# Mutations in an antibody Fv against a winged helix-turn-helix regulator

The target was a winged helix-turn-helix transcriptional regulator from Candidatus Faecousia sp.

Target sequence (residues unprefixed): MTQSKFGVCPLFTFEKIISGKWMLPVLHRVEQNDGIRFGALLRCFPEITKATLTKQLRKLERVGFVSRTEREGYPRNVEYHLTAVGQEFLRVFSKVEDWCEIYLSDKAERQAKASSQQEGT

Starting Fv (heavy chain H:, light chain L:, each numbered sequentially): VH: EVQLQQSGAELVRPGALVKLSCKASGFNFTDSRIHWVKQRPEQGLEWIGWIIPSFDKIIYDPRFRGKASITADTSSNTAYLQLSSLTSEDAAVYYCATDQYYLFGLMDYWGQGTTLTVSA VL: DIQMTQSPSSLFASLGGKVTITCKASQDIGNMLAWFQHKPGKGPRLLIHYASILEPGIPSRFSGSGSGRDYSFSISNLEPEDIATYYCLQYLLGRTFGGGTKLEIK

The two are predicted to dock like this:
């Protein structure tokens, strides 16, 4: 597809934003629990490392989907919030999920037909 | 505030047809998934299917194809479950459900249920 | 379509004990698996999604694990309020509940 006058096709930008194993699950948890702290996020994901979660949260901040609020004091209190841009992204991406489920359902149906008529796997 | 208001209990004869309703308010019905779930005490929960009203596409569990018909009316924000050729196996509580959050479609908000009784 | 085989169908356990429930999918579901608690007179309650991620407010004595086709759910330090029927749910393609596990505590 053609590039925009600003250099990068919007579809390729979208693809890069949604990449990675943890980005959507972490964003979903912030949607569920606005103001969630880093420790609580880490405890929700038994497979994630502290370094990986930090990287995912930095990405989500950079793209503007979450905001970070740091309260003064001891110990430091860092909270993550869903932004208006993040909420808009979730609404749009839910339509992509809907399409994907329909596509996969149709594909599975076509493959089942082909197997029963010709090959059998 | 999200609400799913289901129609009242139904008593029907074997072989008949019934149409259950689920009226939505407090969210964007047109763009949301509306699920239907059958509950029988000894058989547990069974997902029937979902509809997205704006997309006019329905996915059914294969076990309910030919038995169930899911529709929606965006002018009244109402989803419907139609069950045909009723037998005693169709007697159950039927729930509609929707997704409180955008991702994953996890059926985290449920209507109150409609009891369907099938008797000779 | 994706089939879910849940076992066992019923369990008896002691207070303070631990139970484990399994679900096997007919194909790889990529951790798109949830666990629900269902008590009489109430709607189902989501406990865990993505195989292992606890929902807000769910005690850590509930846990989930697994990948591919094979998934487990455990409750440790059993309490009386844990008496319920538990279901797995796949949500990769459509939705399919497992057959359920009725938990009773002696």

All structures and effects reported here were predicted computationally, and none was measured.

## L:L54F, L:L93F and L:G94L

L:L54F, L:L93F and L:G94L left the Fv a stronger predicted binder than the starting design. In CDR-L2, L:L54 had formed a backbone hydrogen bond to R29. The phenylalanine instead lay against C44 and P46 and paired its backbone with that of C44. In CDR-L3, L:F93 kept the leucine's contacts with L104 and S105 and also reached A108, while position L:94 made no stable contact before or after. The larger rings plausibly covered more nonpolar surface, although their contributions were not separated. This variant became the incumbent.

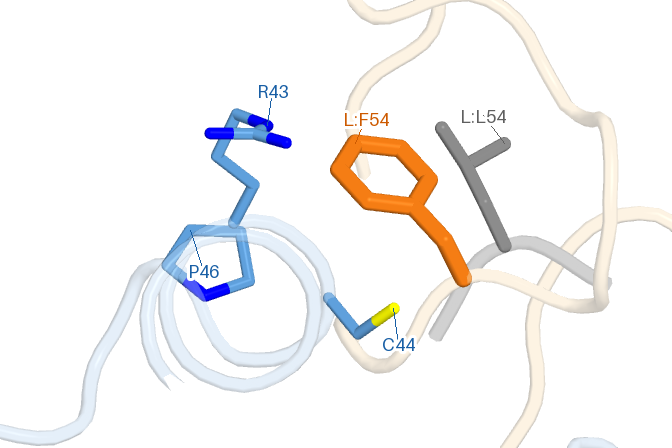
L:L54F is shown near R43, C44 and P46, with the old side chain gray, the new one orange and target residues blue. In every panel, a dashed line is a polar contact in that particular model; the description keeps to bonds found in a majority of the models.

## H:R33T, H:Y102W and L:Y50H

Introducing H:R33T, H:Y102W and L:Y50H into the incumbent sharply lowered its predicted affinity. H:R33 in CDR-H1 had formed salt bridges with D98 and E101. H:Y102 in CDR-H3 had rested on L90, R91 and S94, with a backbone hydrogen bond to E31, and L:Y50 in CDR-L2 had only grazed K21. The variant could not be placed reliably on the target, so its new contacts were unknown and no single mutation could be blamed. It was discarded.

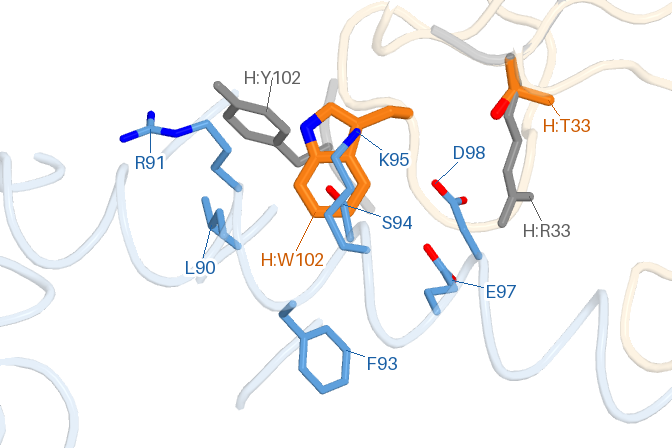
H:Y102W and H:R33T are overlaid on the incumbent's pose near L90, R91, S94, E97 and D98.

## H:Y101G and L:F93V

Here H:Y101G and L:F93V greatly reduced predicted binding. H:Y101 in CDR-H3 had lain against H28, E31 and Q32, and L:F93 against L104, S105 and A108. No dependable binding mode emerged for the variant. Both mutations removed aromatic surface, and glycine may also have loosened the loop. The incumbent was retained.

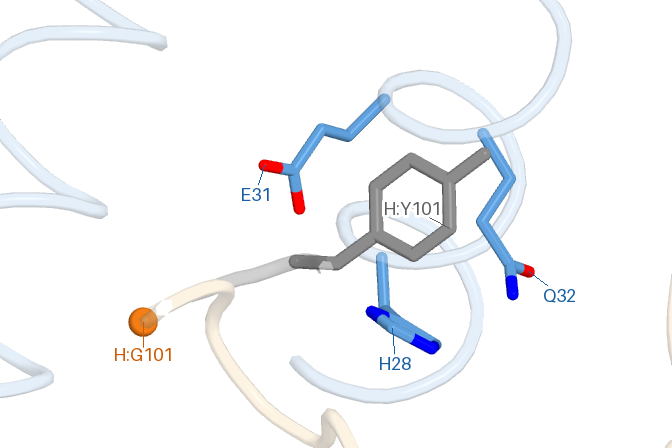
H:Y101G is overlaid on the incumbent's pose beside H28, E31 and Q32.

## H:P53Q

H:P53Q made the Fv a stronger predicted binder. Neither residue at this CDR-H2 position held a stable target contact, but nearby interactions shifted. H:S54 gained a hydrogen bond to D98, H:I52 reached I102, and H:R33 bonded to the backbone of S94. The salt bridges from H:R33 to E101 and from H:K57 to D106 were lost. Removing the proline's backbone constraint may have let the loop settle more favorably against the target helix. The mutation was carried forward.

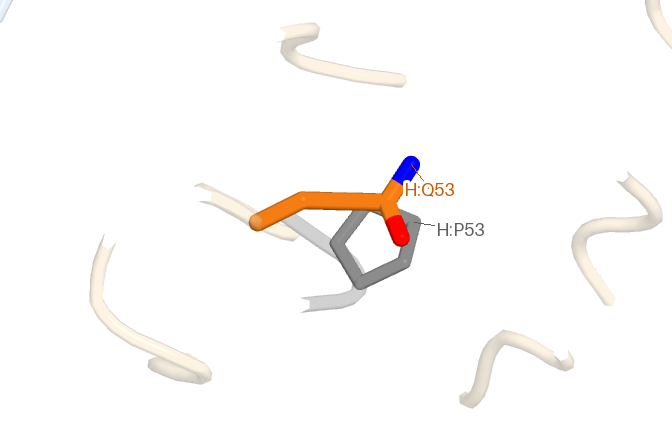
H:P53Q is shown with no target residue close enough to be drawn.

## H:S54I, H:F55L and H:L103I

Introducing H:S54I, H:F55L and H:L103I lowered the computed affinity. In CDR-H2, H:I54 traded the serine's hydrogen bond to D98 for contact with K95, while H:L55 kept D98, W99 and I102 but lost K95. In CDR-H3, H:I103 retained L24, L90 and F93 and added H28 and S94. H:D31 lost its salt bridge to K95, and H:R33 its links to S94 and E97. The loss of polar interactions may have outweighed the added packing. None of these mutations was kept.

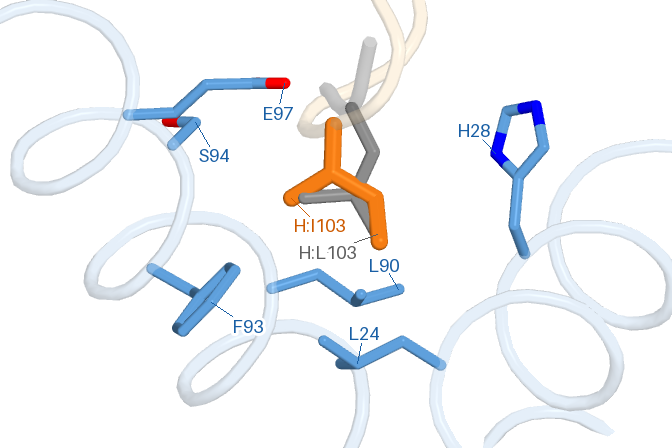
H:L103I is shown among L24, H28, L90, F93, S94 and E97.

## H:R33Q

Here H:R33Q kept predicted binding about steady. The arginine had formed salt bridges with E97 and D98 and a hydrogen bond to the S94 backbone. Glutamine hydrogen-bonded to D98 alone, and H:L103 gained contact with H28. A positive charge therefore seemed dispensable at this position, at least when a polar link to D98 remained. The incumbent, with arginine, stayed in place.

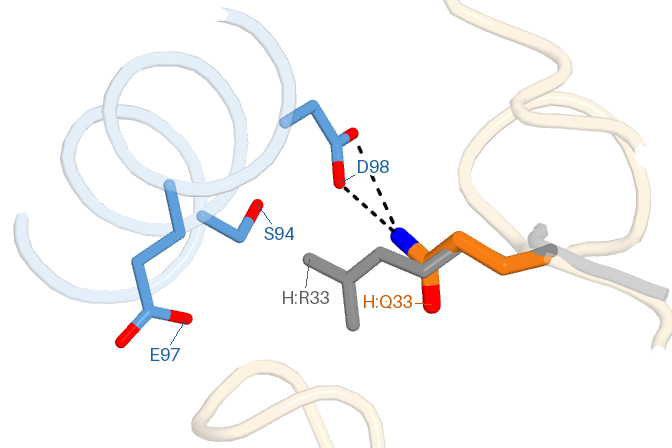
H:R33Q is shown beside S94, E97 and D98.

## H:Y101N

H:Y101N left the Fv a weaker predicted binder. Asparagine hydrogen-bonded to H28 and Q32, but of the tyrosine's packing against H28, E31 and Q32 it preserved only that with H28. Nearby, H:F104 lost L24 and P25, although H:L103 and H:R33 gained contacts. This single mutation suggested that the site favored a broad ring over a small amide, even one that made new hydrogen bonds. Tyrosine was retained.

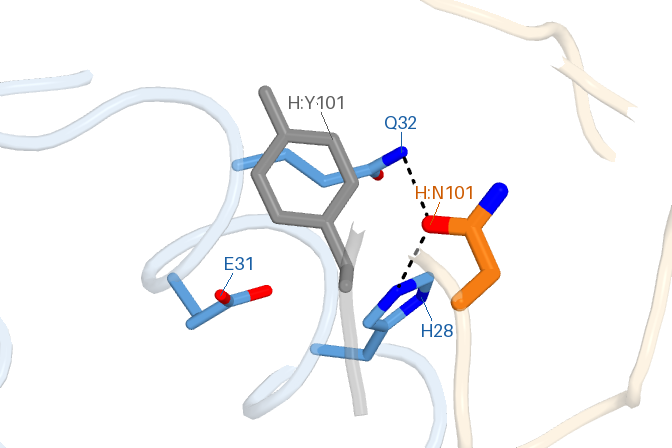
H:Y101N is shown beside H28, E31 and Q32.

## H:I52S, H:L103W and L:P56L

Introducing H:I52S, H:L103W and L:P56L reduced the modelled affinity. H:S52 in CDR-H2 gained a hydrogen bond to D98 but gave up I102, and H:S54 lost its own bond to D98. H:W103 kept F93, exchanged L24 and L90 for P25 and H28, and made a backbone hydrogen bond to E97. In CDR-L2, L:L56 added N33 to the proline's contacts with R29 and Q32. Tryptophan may have been too bulky for the leucine's niche, though its effect was not isolated. The incumbent stood.

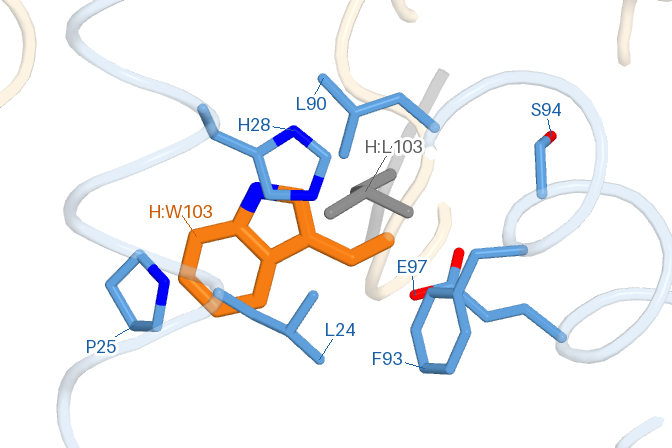
H:L103W is shown among L24, P25, H28, L90, F93 and E97.

## H:Y102T and L:S52M

Here H:Y102T and L:S52M lowered predicted binding. Whereas H:Y102 had covered L90, R91 and S94, threonine only brushed H28 and E97, and the adjacent H:Y101 lost H28 and Q32. In CDR-L2, L:M52 touched E47 as the serine had. The contact changes pointed to the shortened heavy-chain residue as the likelier cause. Neither mutation was adopted.

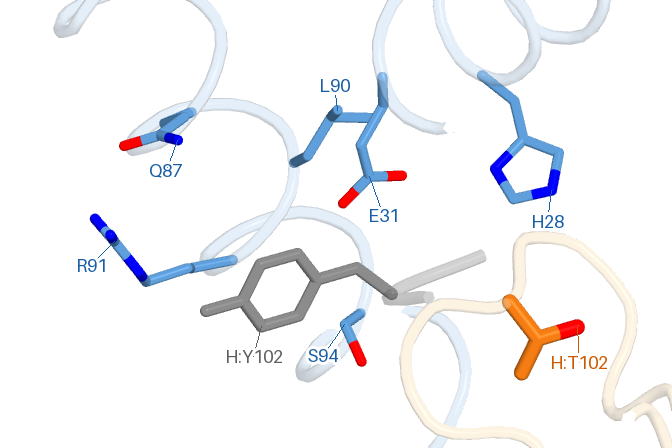
H:Y102T is shown near H28, E31, L90, R91 and S94.

## H:Y101F and H:L103S

H:Y101F and H:L103S yielded a weaker predicted binder. H:F101 preserved the tyrosine's contacts with H28, E31 and Q32. H:S103, however, lost the hydrophobic patch of L24, L90 and F93 and made only marginal contact with H28 and E97, while H:F104 lost L24 and P25. A small polar residue probably suited that patch poorly, although a role for the tyrosine hydroxyl was not excluded. The variant was set aside.

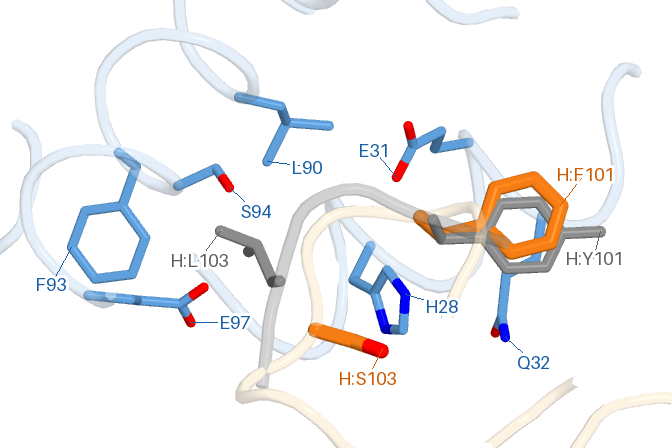
H:Y101F and H:L103S are shown with H28, E31, Q32, L90, F93 and E97.

## H:F55W, H:Y102R and H:L103F

Introducing H:F55W, H:Y102R and H:L103F decreased the expected affinity. H:W55 added a hydrogen bond to D98 but lost K95. H:R102 touched E31 in place of L90, R91 and S94. H:F103 kept the hydrophobic patch and added E97 and backbone hydrogen bonds to H28 and S94, yet H:Y101 lost H28 and H:F104 lost L24. The new interactions apparently did not compensate for disturbed packing across CDR-H3. The incumbent was unchanged.

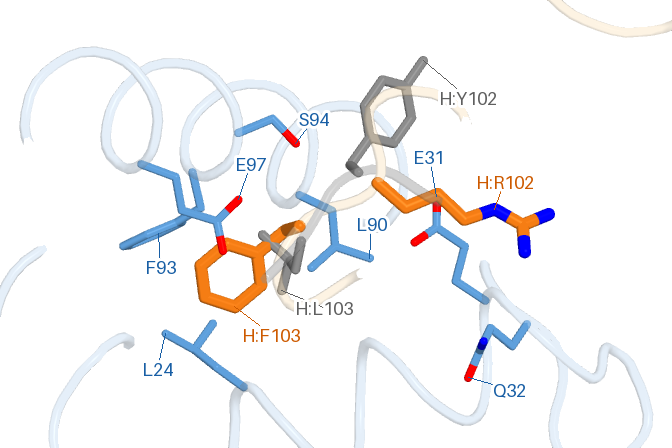
H:L103F and H:Y102R are shown with L24, E31, L90, F93, S94 and E97.

## H:S54R, H:Y101R and L:F54L

Here H:S54R, H:Y101R and L:F54L weakened computed binding. H:R54 replaced the serine's hydrogen bond to D98 with a salt bridge and also engaged S94 and K95, but the bridges from H:D31 to K95 and from H:R33 to E97 disappeared. H:R101 bonded to H28 while losing E31 and Q32. The reversion at L:54 gave up C44 and P46 and restored the backbone bond to R29. Losing either aromatic ring could have contributed, and the variant was dropped.

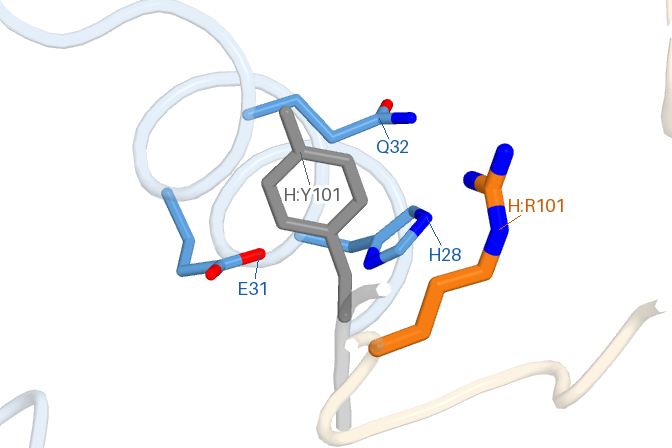
H:Y101R is shown beside H28, E31 and Q32.

## L:S52V and L:E55Q

L:S52V and L:E55Q, both in CDR-L2, left the Fv a weaker predicted binder. L:S52 had rested against E47, whereas valine only skimmed C44, P46 and E47. L:Q55 kept the glutamate's hydrogen bond to Q32, and L:H49 gained one to R29. These modest changes did not clearly explain the result. The incumbent was kept.

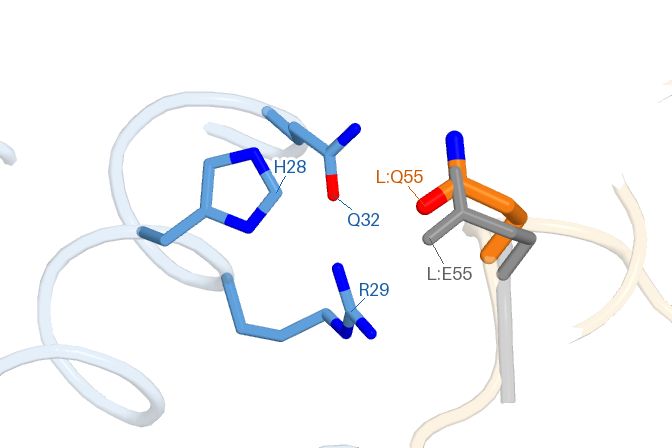
L:E55Q is shown near H28, R29 and Q32.

## H:D31N and H:D99S

Introducing H:D31N and H:D99S raised the predicted affinity. In CDR-H1, the salt bridge from H:D31 to K95 gave way to a glancing contact, and position H:99 in CDR-H3 had no stable target contact in either form. The contacts thus did not account for the gain. One possibility was that removing negative charge eased the approach to a helix bearing E97, D98 and E101. Both mutations were carried forward.

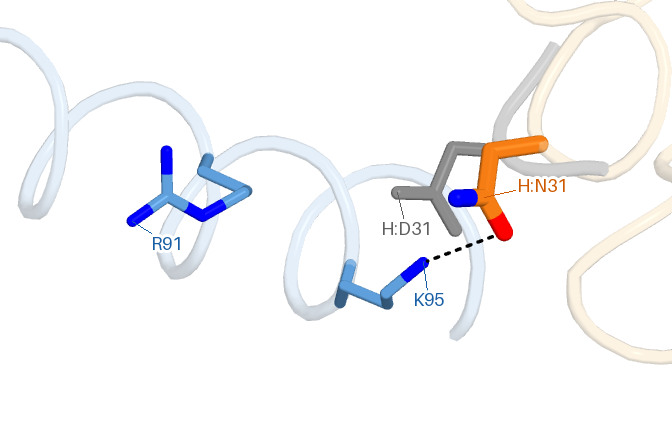
H:D31N is shown near R91 and K95.

## Accumulated mutations

The best design overall combined H:D31N, H:P53Q, H:D99S, L:L54F, L:L93F and L:G94L. It was predicted to bind far better than the starting Fv, and its interface was modelled with confidence.

Final sequence: VH: EVQLQQSGAELVRPGALVKLSCKASGFNFTNSRIHWVKQRPEQGLEWIGWIIQSFDKIIYDPRFRGKASITADTSSNTAYLQLSSLTSEDAAVYYCATSQYYLFGLMDYWGQGTTLTVSA VL: DIQMTQSPSSLFASLGGKVTITCKASQDIGNMLAWFQHKPGKGPRLLIHYASIFEPGIPSRFSGSGSGRDYSFSISNLEPEDIATYYCLQYLFLRTFGGGTKLEIK

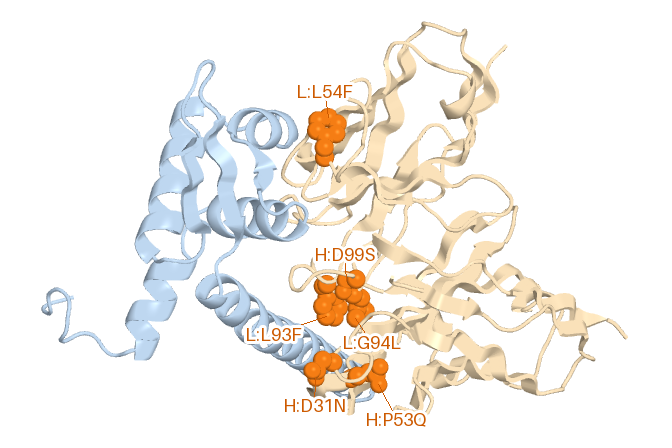
The whole final complex is shown with the target pale blue, the binder pale orange and side chains that differ from the start as orange spheres.

## Preferences of the target

The predictions favored an aromatic and hydrophobic CDR-H3. This comprised tyrosine at H:101 against H28, E31 and Q32, tyrosine at H:102 over L90, R91 and S94, leucine at H:103 on L24, L90 and F93, and the unvaried H:F104 beside L24 and P25. Every variant altering H:101, H:102 or H:103 fared worse, although only H:Y101N was examined alone.

Along the helix bearing D98, the favored designs offered polar partners to that aspartate, namely serine at H:54 and arginine at H:33, where glutamine served about equally well. They also covered I102 with the nonpolar H:I52 and H:F55. In the light chain, they carried phenylalanine at L:54 against C44 and P46 and at L:93 against L104, S105 and A108, and they retained L:S52 and L:E55.

The predictions also favored glutamine over proline at H:53 and the joint removal of the aspartates at H:31 and H:99, so positions with little or no direct contact mattered. They disfavored variants that shrank the central CDR-H3 side chains or traded established ring packing for new hydrogen bonds or salt bridges.